# Tuning an antibody against a flavin reductase-like protein

An asparagine sits on a short helix of the target, flanked by a leucine-and-proline loop and by strands bearing tyrosines. The target is a flavin reductase-like domain-containing protein from Alphaproteobacteria, and the binder is an antibody Fv.

Target sequence: MGTFATGVCVVCARNAYGEAIGMTVNSFSSVSLDPPLVLVCLGEESPRAQAIINAGKFSISMLGETQLGISNHFALPGQGLAGEGMLKDGQSTTPIVPNAASVVECEVETQYPGGDHVILIGRVTHLETNVDVGPLIYYRGAYRKLNGEV

Starting antibody: VH: EVQLQQSGPGLVKPSQTLSLTCAISGDSASIYGETLNWIRQSPSRGLEWLGRTNGAEEPYNDYAVSVKSRITINPDTSKNQFSLQLNSVTPEDTAVYYCARGTVDPFSDSGTLGMDVWGQGTMVTVSS VL: QAVVTQPASVSGSPGQSITISCTGTSSDVGRLDYVSWYQQHPGKAPKLIIYEDSKRPSGISYRFSGSKSGNTASLTISGLQAEDEANYYCSSDGREISFGGGTKVTVL

Predicted starting complex, target first:
């Protein structure tokens, strides 16, 4: 799978204690325009995945090319707690990554089993795009930047 | 094989700054994208994690609460190194200091590994 | 305090299995996150033997196994050998990394 280049995303929510959490993933996809739906796949046994699902609201931040530090932070094992200043409230009060290339805020629409993962469907309630921010890319086991147009 | 090599003085006077450097070497080794940690060990306190940074242009640091006001960890991707500075040291800071790398796999079920490569250790004594 | 508790020592005979416990507290600072285990021989740096509760890095013997249930993690060493005599540390790998006090394993 390392030969399939992806963006890098952080899925954010508030846990049952009201704390902002995040989880680094690359399993984002658009699903539908009307209603506006997206998906993300989360490890079934991950405590963070369960916290995100149980929150009922979440965000997906598509990271910018200089944001691998945030990617690494939310990839660390543990509860996925944000460091100071890493996240801010989005328009729905759901945590988001500031200055990301783009952000969607979602309500949980439904979920499906996907083997050892859960396919989480989100209904988009807010969208923000930062057109001047290039995306963070992951390819062949390494973080990368876009190199230009073909 | 990836190796971490530590350098820095082993004796520091009280109230001064302890400074250590950790260099990554090995075929194709790089700090870019890695988590980069400092840990210390003393008989009275055992192993104590001090903090980490990222091998990144815009690194994010996490520091142990016990040292947060005195610690700085900086990566230097151009030199494949990262550093520790601990200000205002006292004899209680006497310990063996280790650097350690955590390899990040951001999308696998194994996630971020523990600290899988350690430096050799540097004994630092804080004494007049 | 953020205390991850281990027994001070465990002993066993060659060929036996031993288990080392690692217990957090239920308080605001003692909740276990993902657990790692480290082996440290005298004069050497710690060596990672288990991460993410139960996973082994490449090159670590299957004789080492980890598990976690509730707020207690366990390291089991089966087929105990003389070279397993060392200190063993668990860590709770959250935003801060919290080490246990270490367990000295003696092979009788």
């Amino acid at each position: 799978m390392g030969t399939f280049a992806t963006g890098v995303c952080v899925v954010c929510a508030r846990n049952a204690y009201g704390e902002a959490i995040g989880m680094t993933v690359n399993s984002f996809s658009s699903v539908s325009l009307d209603p506006p739906l997206v998906l993300v796949c989360l490890g079934e046994e991950s405590p963070r995945a369960q916290a995100i699902i149980n929150a009922g609201k979440f965000s997906i931040s598509m990271l910018g090319e200089t944001q691998l530090g945030i990617s690494n932070h939310f990839a660390l094992p543990g509860q996925g707690l944000a460091g100071e200043g890493m996240l801010k409230d989005g328009q729905s009060t759901t945590p988001i990554v500031p200055n990301a290339a783009s952000v969607v805020e979602c309500e949980v629409e439904t979920q499906y089993p996907g083997g050892d993962h859960v396919i989480l469907i989100g209904r988009v309630t807010h969208l923000e795009t930062n057109v001047d921010v290039g995306p963070l890319i992951y390819y062949r086991g390494a973080y990368r930047k876009l190199n230009g147009e073909v | 094989e990836v190796q971490l090599q530590q350098s820095g003085p082993g004796l520091v006077k009280p109230s001064q700054t302890l400074s250590l450097t950790c260099a990554i070497s090995g075929d194709s080794a790089s700090i870019y994208g890695e988590t980069l940690n400092w840990i210390r060990q003393s008989p009275s306190r055992g192993l104590e994690w001090l903090g980490r940074t990222n091998g990144a242009e815009e690194p994010y640091n996490d520091y142990a609460v016990s040292v947060k006001s005195r610690i700085t960890i900086n990566p230097d991707t151009s030199k494949n190194q990262f550093s520790l500075q601990l200000n205002s040291v006292t004899p209680e800071d006497t310990a063996v200091y280790y650097c350690a790398r955590g390899t990040v796999d951001p999308f696998s079920d194994s996630g971020t590994l523990g600290m899988d490569v350690w430096g050799q250790g540097t004994m630092v004594t804080v004494s007049s | 305090q953020a205390v991850v508790t281990q027994p001070a020592s465990v002993s066993g005979s060659p060929g036996q299995s031993i288990t080392i416990s690692c217990t957090g507290t239920s308080s605001d600072v003692g909740r276990l996150d993902y657990v790692s285990w480290y082996q440290q021989h005298p004069g050497k740096a710690p060596k990672l033997i288990i991460y993410e509760d139960s996973k082994r890095p490449s090159g670590i013997s299957y004789r080492f196994s980890g598990s976690k249930s509730g707020n207690t993690a366990s390291l089991t060493i089966s087929g105990l050998q003389a070279e397993d005599e060392a200190n063993y540390y668990c860590s709770s790998d959250g935003r801060e990394i919290s080490f246990g006090g270490g367990t000295k394993v003696t092979v009788l």

Nothing here is measured in a lab: all structures and outcomes are computed predictions. A script picks the substitutions, and each variant is built on and compared with the best design so far, the incumbent. Numbering is sequential along each chain. Antibody residues are marked heavy or light, and unmarked residues belong to the target.

At the start, heavy CDR-H1 and CDR-H2 lie along the helix, where heavy Gly33 makes a backbone hydrogen bond to Asn72. Heavy CDR-H3 reaches the strands, and light CDR-L1 meets the loop at Pro77 and Gly78.

## Heavy tyrosine 60 to isoleucine

Does this variant bind less or more avidly than the starting design? Far more avidly, the model predicts, and it becomes the incumbent.

Heavy Tyr60, in CDR-H2, rests against Met86. Isoleucine keeps that contact and adds Gly69 and Ile70, although heavy Arg52 loses Leu76. A compact, branched side chain probably fits this nonpolar patch better than a long, flat ring.

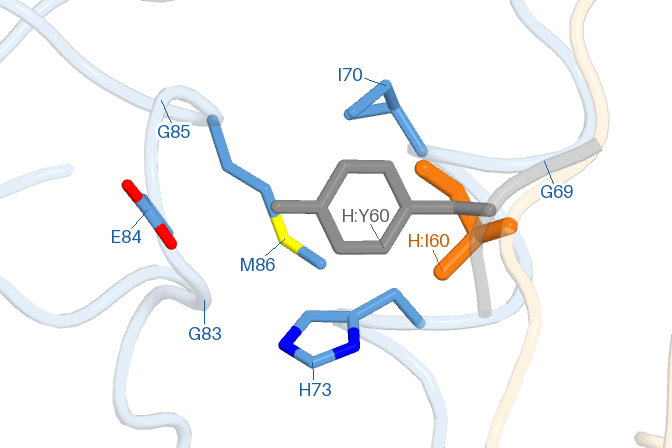
Heavy tyrosine 60 to isoleucine near Gly69, Ile70 and Met86, with the old side chain gray, the new one orange and target residues blue. Here and below, any dashes link polar atoms that lie close in one sampled model; the discussion ignores those that don't recur across predictions.

## Heavy glycine 33 to asparagine, light tyrosine 34 to valine

Should this pair be avoided? Yes, predicted binding drops sharply.

Heavy Gly33 only grazes Leu68, Asn72 and Tyr143 in this incumbent, and asparagine manages equally faint contacts. Light Val34 meets Pro77 as the tyrosine did. Heavy Tyr32 gains a backbone hydrogen bond to Asn72 but leaves Tyr143. Crowding at heavy 33 is plausible, but the two substitutions cannot be separated here.

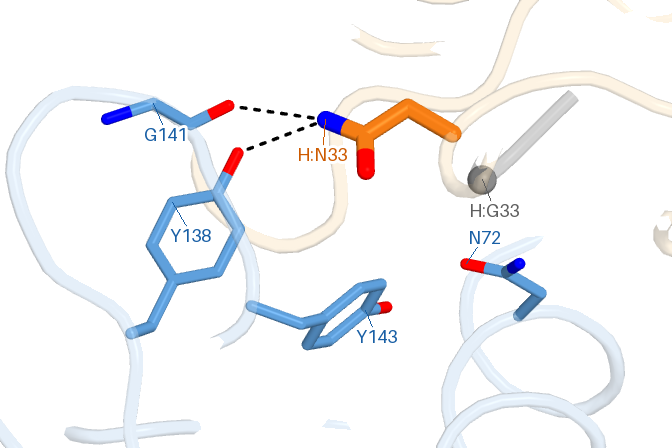
Heavy glycine 33 to asparagine near Asn72, Tyr138 and Tyr143, with the old binder laid onto the new pose.

## Light arginine 95 to histidine

Is this variant worth synthesizing for tighter binding? Probably not; predicted binding looks unchanged.

In CDR-L3, the arginine brushes His73 and Leu81, while histidine brushes His73 and Leu76. Neither engages firmly, so little seems to be at stake.

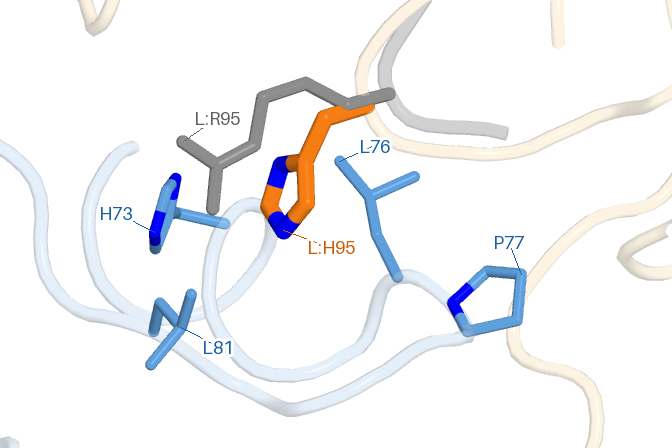
Light arginine 95 to histidine near His73, Leu76 and Leu81.

## Heavy tyrosine 32 to asparagine

Does this variant bind less or more avidly than the incumbent? Much less avidly, by prediction.

The CDR-H1 tyrosine lies against Leu68, Tyr143 and Lys145, whereas asparagine only skims Leu68. Heavy Glu57 loses its salt bridge to Lys145, and heavy Glu58 its hydrogen bond to Thr66. Heavy Asn54 and heavy Ile60 gain contacts along the helix, apparently without making up the difference.

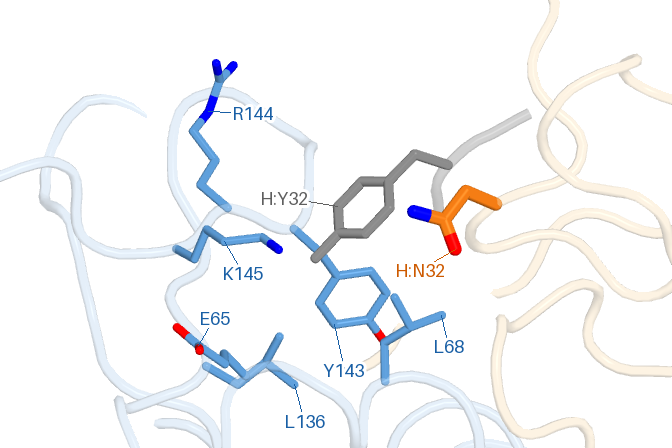
Heavy tyrosine 32 to asparagine near Leu68, Tyr143 and Lys145.

## Heavy glycine 114 to leucine, light tyrosine 34 to arginine

Should these two be avoided? No, they boost predicted binding, and the new incumbent carries both.

Heavy Gly114, in CDR-H3, has no stable contact, while leucine just reaches Leu76 and Pro77. Light Arg34 touches Pro77 more faintly than tyrosine did. Elsewhere, heavy Arg52 regains Leu76, heavy Asn54 hydrogen-bonds to the Gly69 backbone and heavy Ile60 adds His73, though heavy Tyr32 leaves Tyr143. The benefit may come from this resettling, and neither substitution can yet claim it.

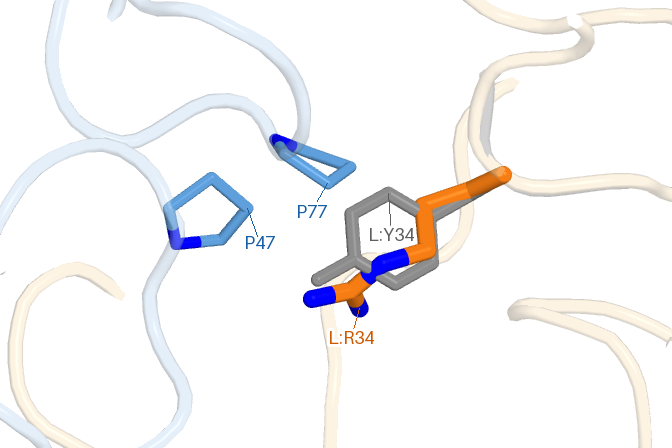
Light tyrosine 34 to arginine near Pro47 and Pro77, with the old binder laid onto the new pose.

## Heavy tyrosine 32 to tryptophan

Would this one repay synthesis? Probably not; computed binding stays about level.

Both rings lean on Leu68, and the larger one finds no new partner, though heavy Glu57 picks up Thr66. Extra aromatic surface seems to buy nothing here.

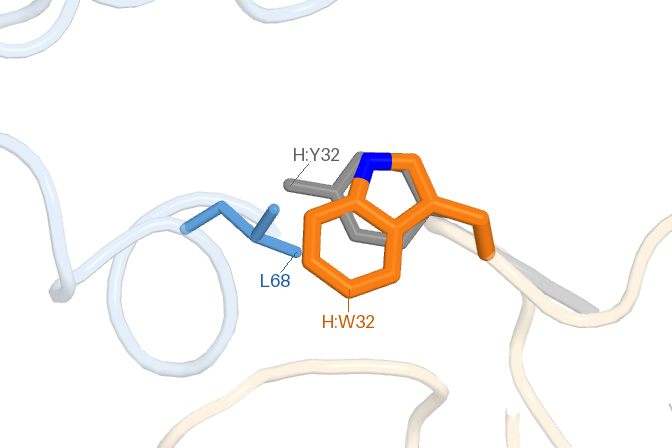
Heavy tyrosine 32 to tryptophan beside Leu68.

## Heavy proline 106 to phenylalanine

Is the binding less or more avid? Less avid, according to the model.

The CDR-H3 proline sits against Tyr138. Phenylalanine spreads much further, reaching Val8, Thr24, Val25, Asn26, Ala75 and Tyr143 as well. But its neighbor, heavy Phe107, loses Val8, Thr24 and Val25. The rings appear to compete for one pocket, and the loop may also miss proline's rigidity.

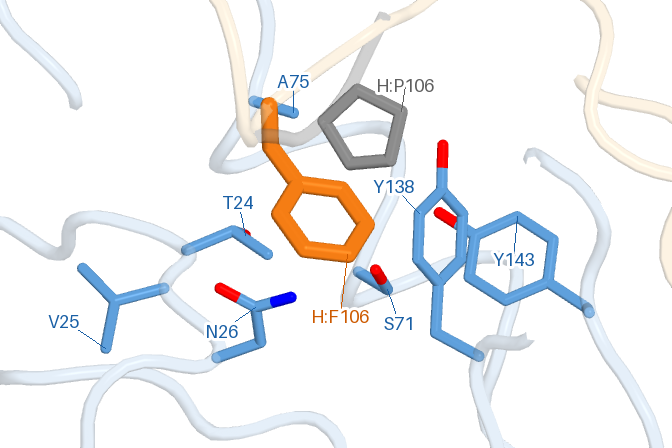
Heavy proline 106 to phenylalanine near Thr24, Val25, Asn26, Tyr138 and Tyr143.

## Heavy glycine 33 to alanine

Should this substitution be avoided? Yes, modelled binding falls steeply.

The glycine's backbone hydrogen bond to Asn72 disappears, leaving alanine in faint contact with Asn72 and Tyr143. Heavy Asn54 loses Gly69, and heavy Ala56 loses Leu68. Even a methyl group seems to disturb the approach to the helix, or the loop may need a shape only glycine adopts easily. Either reading fits the earlier asparagine variant.

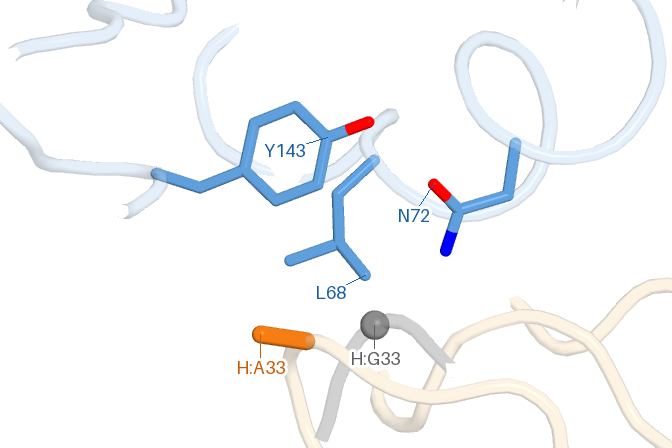
Heavy glycine 33 to alanine near Leu68, Asn72 and Tyr143.

## Heavy threonine 35 to arginine, light arginine 31 to isoleucine

Is this pair worth making for a tighter grip? No, it is predicted to bind far worse.

Heavy Thr35 just touches Leu76; arginine presses against it and hydrogen-bonds to the Asn72 backbone. Light 31 gives up a faint contact with Gln79. Despite gains at Tyr138 and Tyr143, heavy Arg52 loses Leu76 and heavy Asn54 loses Gly69. The long arginine may displace CDR-H2, though either substitution could be responsible.

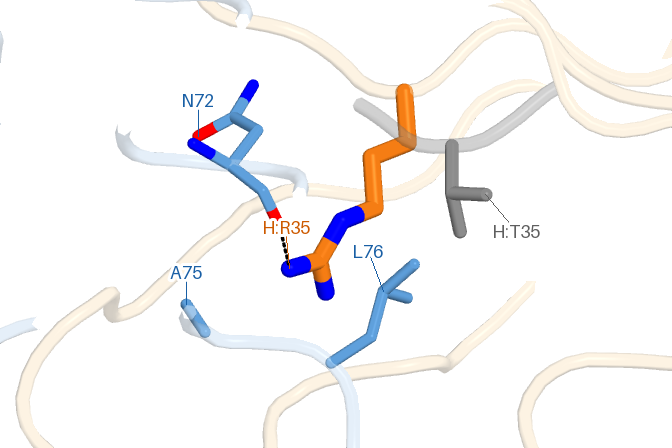
Heavy threonine 35 to arginine near Asn72, Ala75 and Leu76.

## Heavy tyrosine 32 to isoleucine

Less avid than the incumbent, or more? More avid in the prediction, so this variant takes over.

The tyrosine rests on Leu68, while isoleucine only grazes it, and no new contact appears elsewhere. The contacts do not explain the gain.

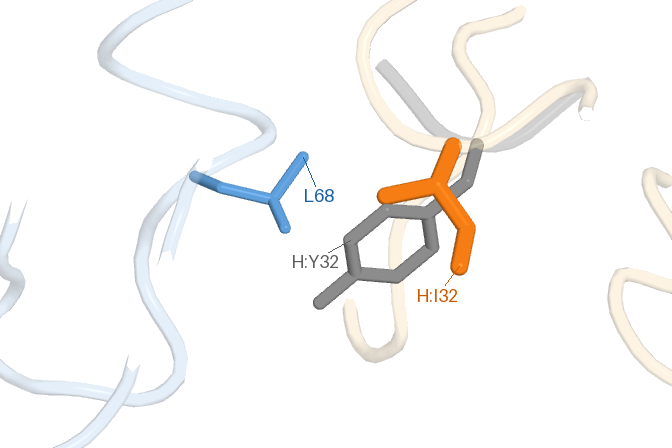
Heavy tyrosine 32 to isoleucine beside Leu68.

## Heavy alanine 56 to asparagine, heavy leucine 114 to glutamate

Is this a pair to avoid? Yes, expected binding drops a long way.

Heavy 56 stays on Leu68, now with a polar side chain. Heavy Glu114 skims Leu76 but no longer reaches Pro77. Heavy Arg52 loses Leu76 and heavy Ile60 loses His73, while new contacts form at Thr66 and Tyr17. Both substitutions put polar groups beside leucines, which may be costly, but their shares are unknown.

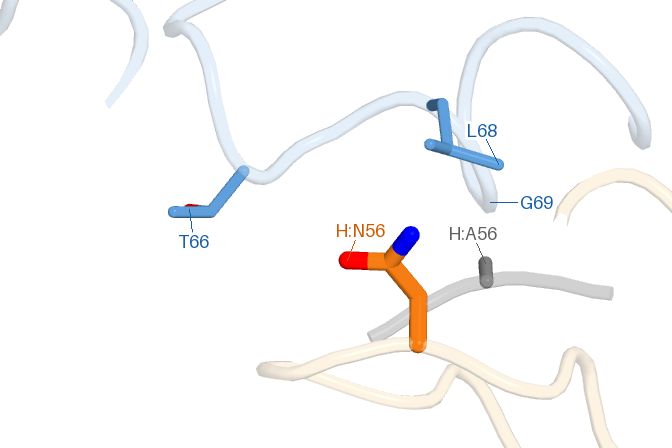
Heavy alanine 56 to asparagine near Thr66, Leu68 and Gly69.

## Heavy glutamate 58 to glycine

Does this variant merit synthesis as a tighter binder? No, the model has it binding much worse.

The glutamate only brushes Thr66 and Gly69, and glycine has no lasting contact. So small a loss hardly explains the drop; glycine may make CDR-H2 too flexible.

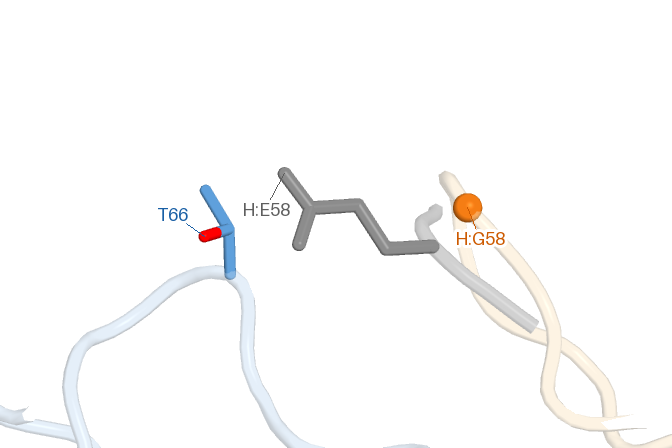
Heavy glutamate 58 to glycine beside Thr66.

## Heavy phenylalanine 107 to leucine, heavy threonine 112 to glycine

Does this variant hold the target less or more avidly? Less avidly, as computed.

Heavy Phe107 fills the pocket lined by Val8, Thr24, Val25, Asn26 and Tyr138, and leucine keeps only Asn26 and Tyr138. Heavy Gly112 retains just a trace of threonine's contact with Pro77. Heavy Asp109 gains Met23 and a hydrogen bond to the Gly43 backbone. An underfilled pocket is a likely cost, though the glycine may contribute.

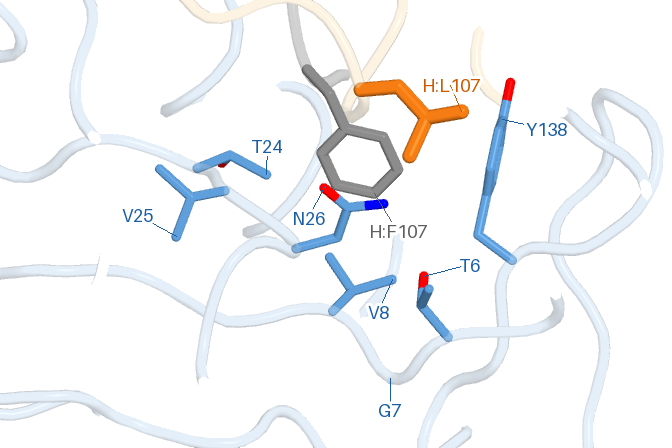
Heavy phenylalanine 107 to leucine near Val8, Thr24, Val25, Asn26 and Tyr138.

## Heavy isoleucine 32 to threonine

Should threonine be avoided here? Not necessarily; it is predicted to be neutral, and isoleucine stays.

Both side chains only graze Leu68. Since polar threonine is tolerated where asparagine was not, shape may matter more than greasiness: threonine and isoleucine both branch next to the backbone.

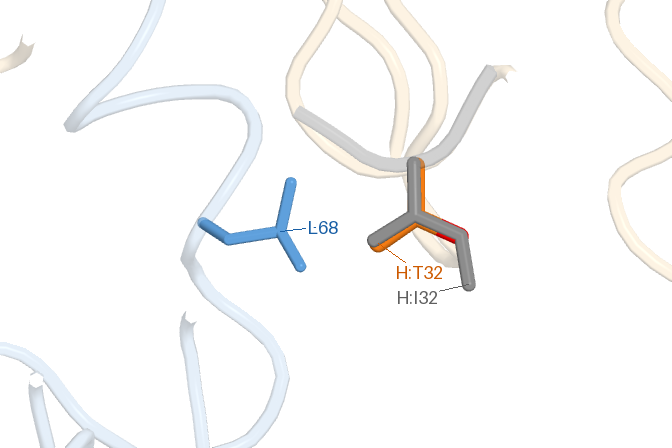
Heavy isoleucine 32 to threonine beside Leu68.

## Heavy threonine 112 to tryptophan

Is this worth synthesizing to tighten binding? No, the prediction is that it binds worse.

Threonine sits on Pro77. Tryptophan also covers Ala75 and Leu76 and hydrogen-bonds to the Ala75 backbone. However, heavy Val104 loses Asn72 and light Arg95 loses Leu81, suggesting that the bulky ring pushes other parts of the antibody away.

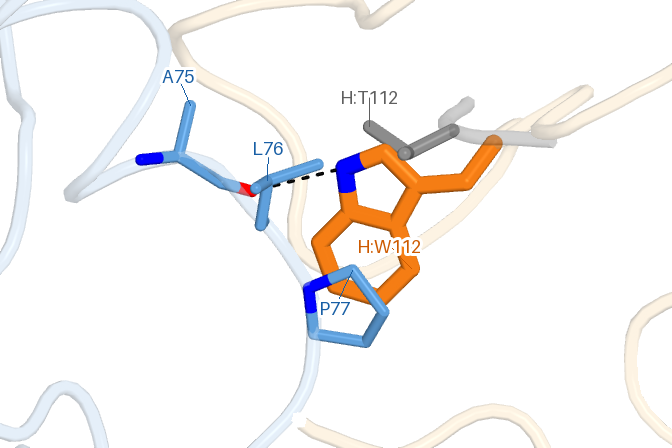
Heavy threonine 112 to tryptophan near Ala75, Leu76 and Pro77.

## Light arginine 34 to tyrosine

Does restoring tyrosine make binding less or more avid? It is about equally avid in the model, so arginine stays.

Arginine skims Pro47, Pro77 and Gly78, while tyrosine settles on Pro77 and Gly78 to no evident benefit. This suggests that heavy Leu114 supplied the earlier paired gain, although heavy 32 has changed since then.

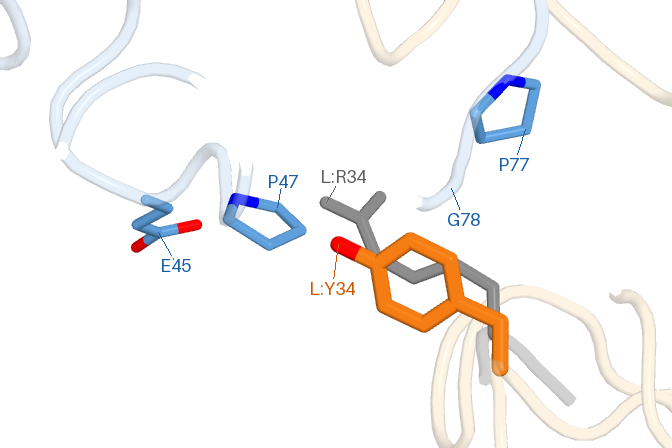
Light arginine 34 to tyrosine near Pro47, Pro77 and Gly78.

## The resulting design

The best design carries heavy Ile32, heavy Ile60, heavy Leu114 and light Arg34. It is predicted to bind far better than the start, with a confidently modelled interface.

Final antibody: VH: EVQLQQSGPGLVKPSQTLSLTCAISGDSASIIGETLNWIRQSPSRGLEWLGRTNGAEEPINDYAVSVKSRITINPDTSKNQFSLQLNSVTPEDTAVYYCARGTVDPFSDSGTLLMDVWGQGTMVTVSS VL: QAVVTQPASVSGSPGQSITISCTGTSSDVGRLDRVSWYQQHPGKAPKLIIYEDSKRPSGISYRFSGSKSGNTASLTISGLQAEDEANYYCSSDGREISFGGGTKVTVL

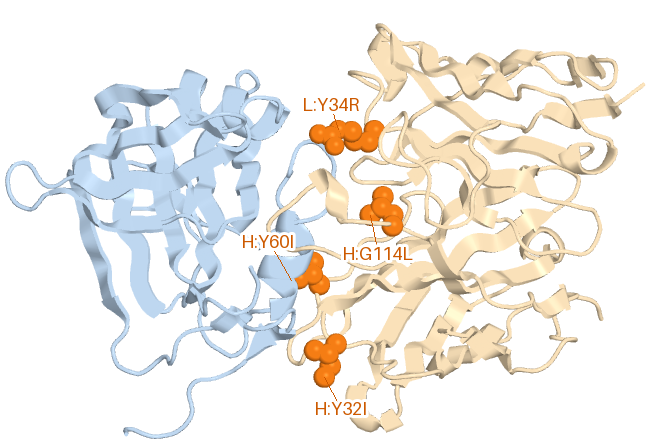
The whole final complex, with the target pale blue, the binder pale orange and side chains that differ from the start shown as orange spheres.

## What this target wants

The predictions favor a close fit along the helix. That means glycine at heavy 33 for the backbone hydrogen bond to Asn72, and compact, nonpolar isoleucine at heavy 60 against Gly69, Ile70, His73 and Met86. Heavy Asn54 on Gly69 and heavy Arg52 on Leu76 support this fit, and several poor variants lose one or both contacts.

At the strands, they favor the ring of heavy Phe107 in the pocket, with heavy Pro106 beside it on Tyr138 and Tyr143. Near Leu76 and Pro77, they favor threonine at heavy 112 and probably leucine at heavy 114. Heavy 32 does best with isoleucine or threonine, while light 34 accepts arginine or tyrosine and light 95 arginine or histidine.

They argue against a side chain at heavy 33, asparagine at heavy 32, glycine at heavy 58 and large rings at heavy 106 or 112. On this target, extra contacts from a bigger residue tend to come at the expense of those its neighbors already make.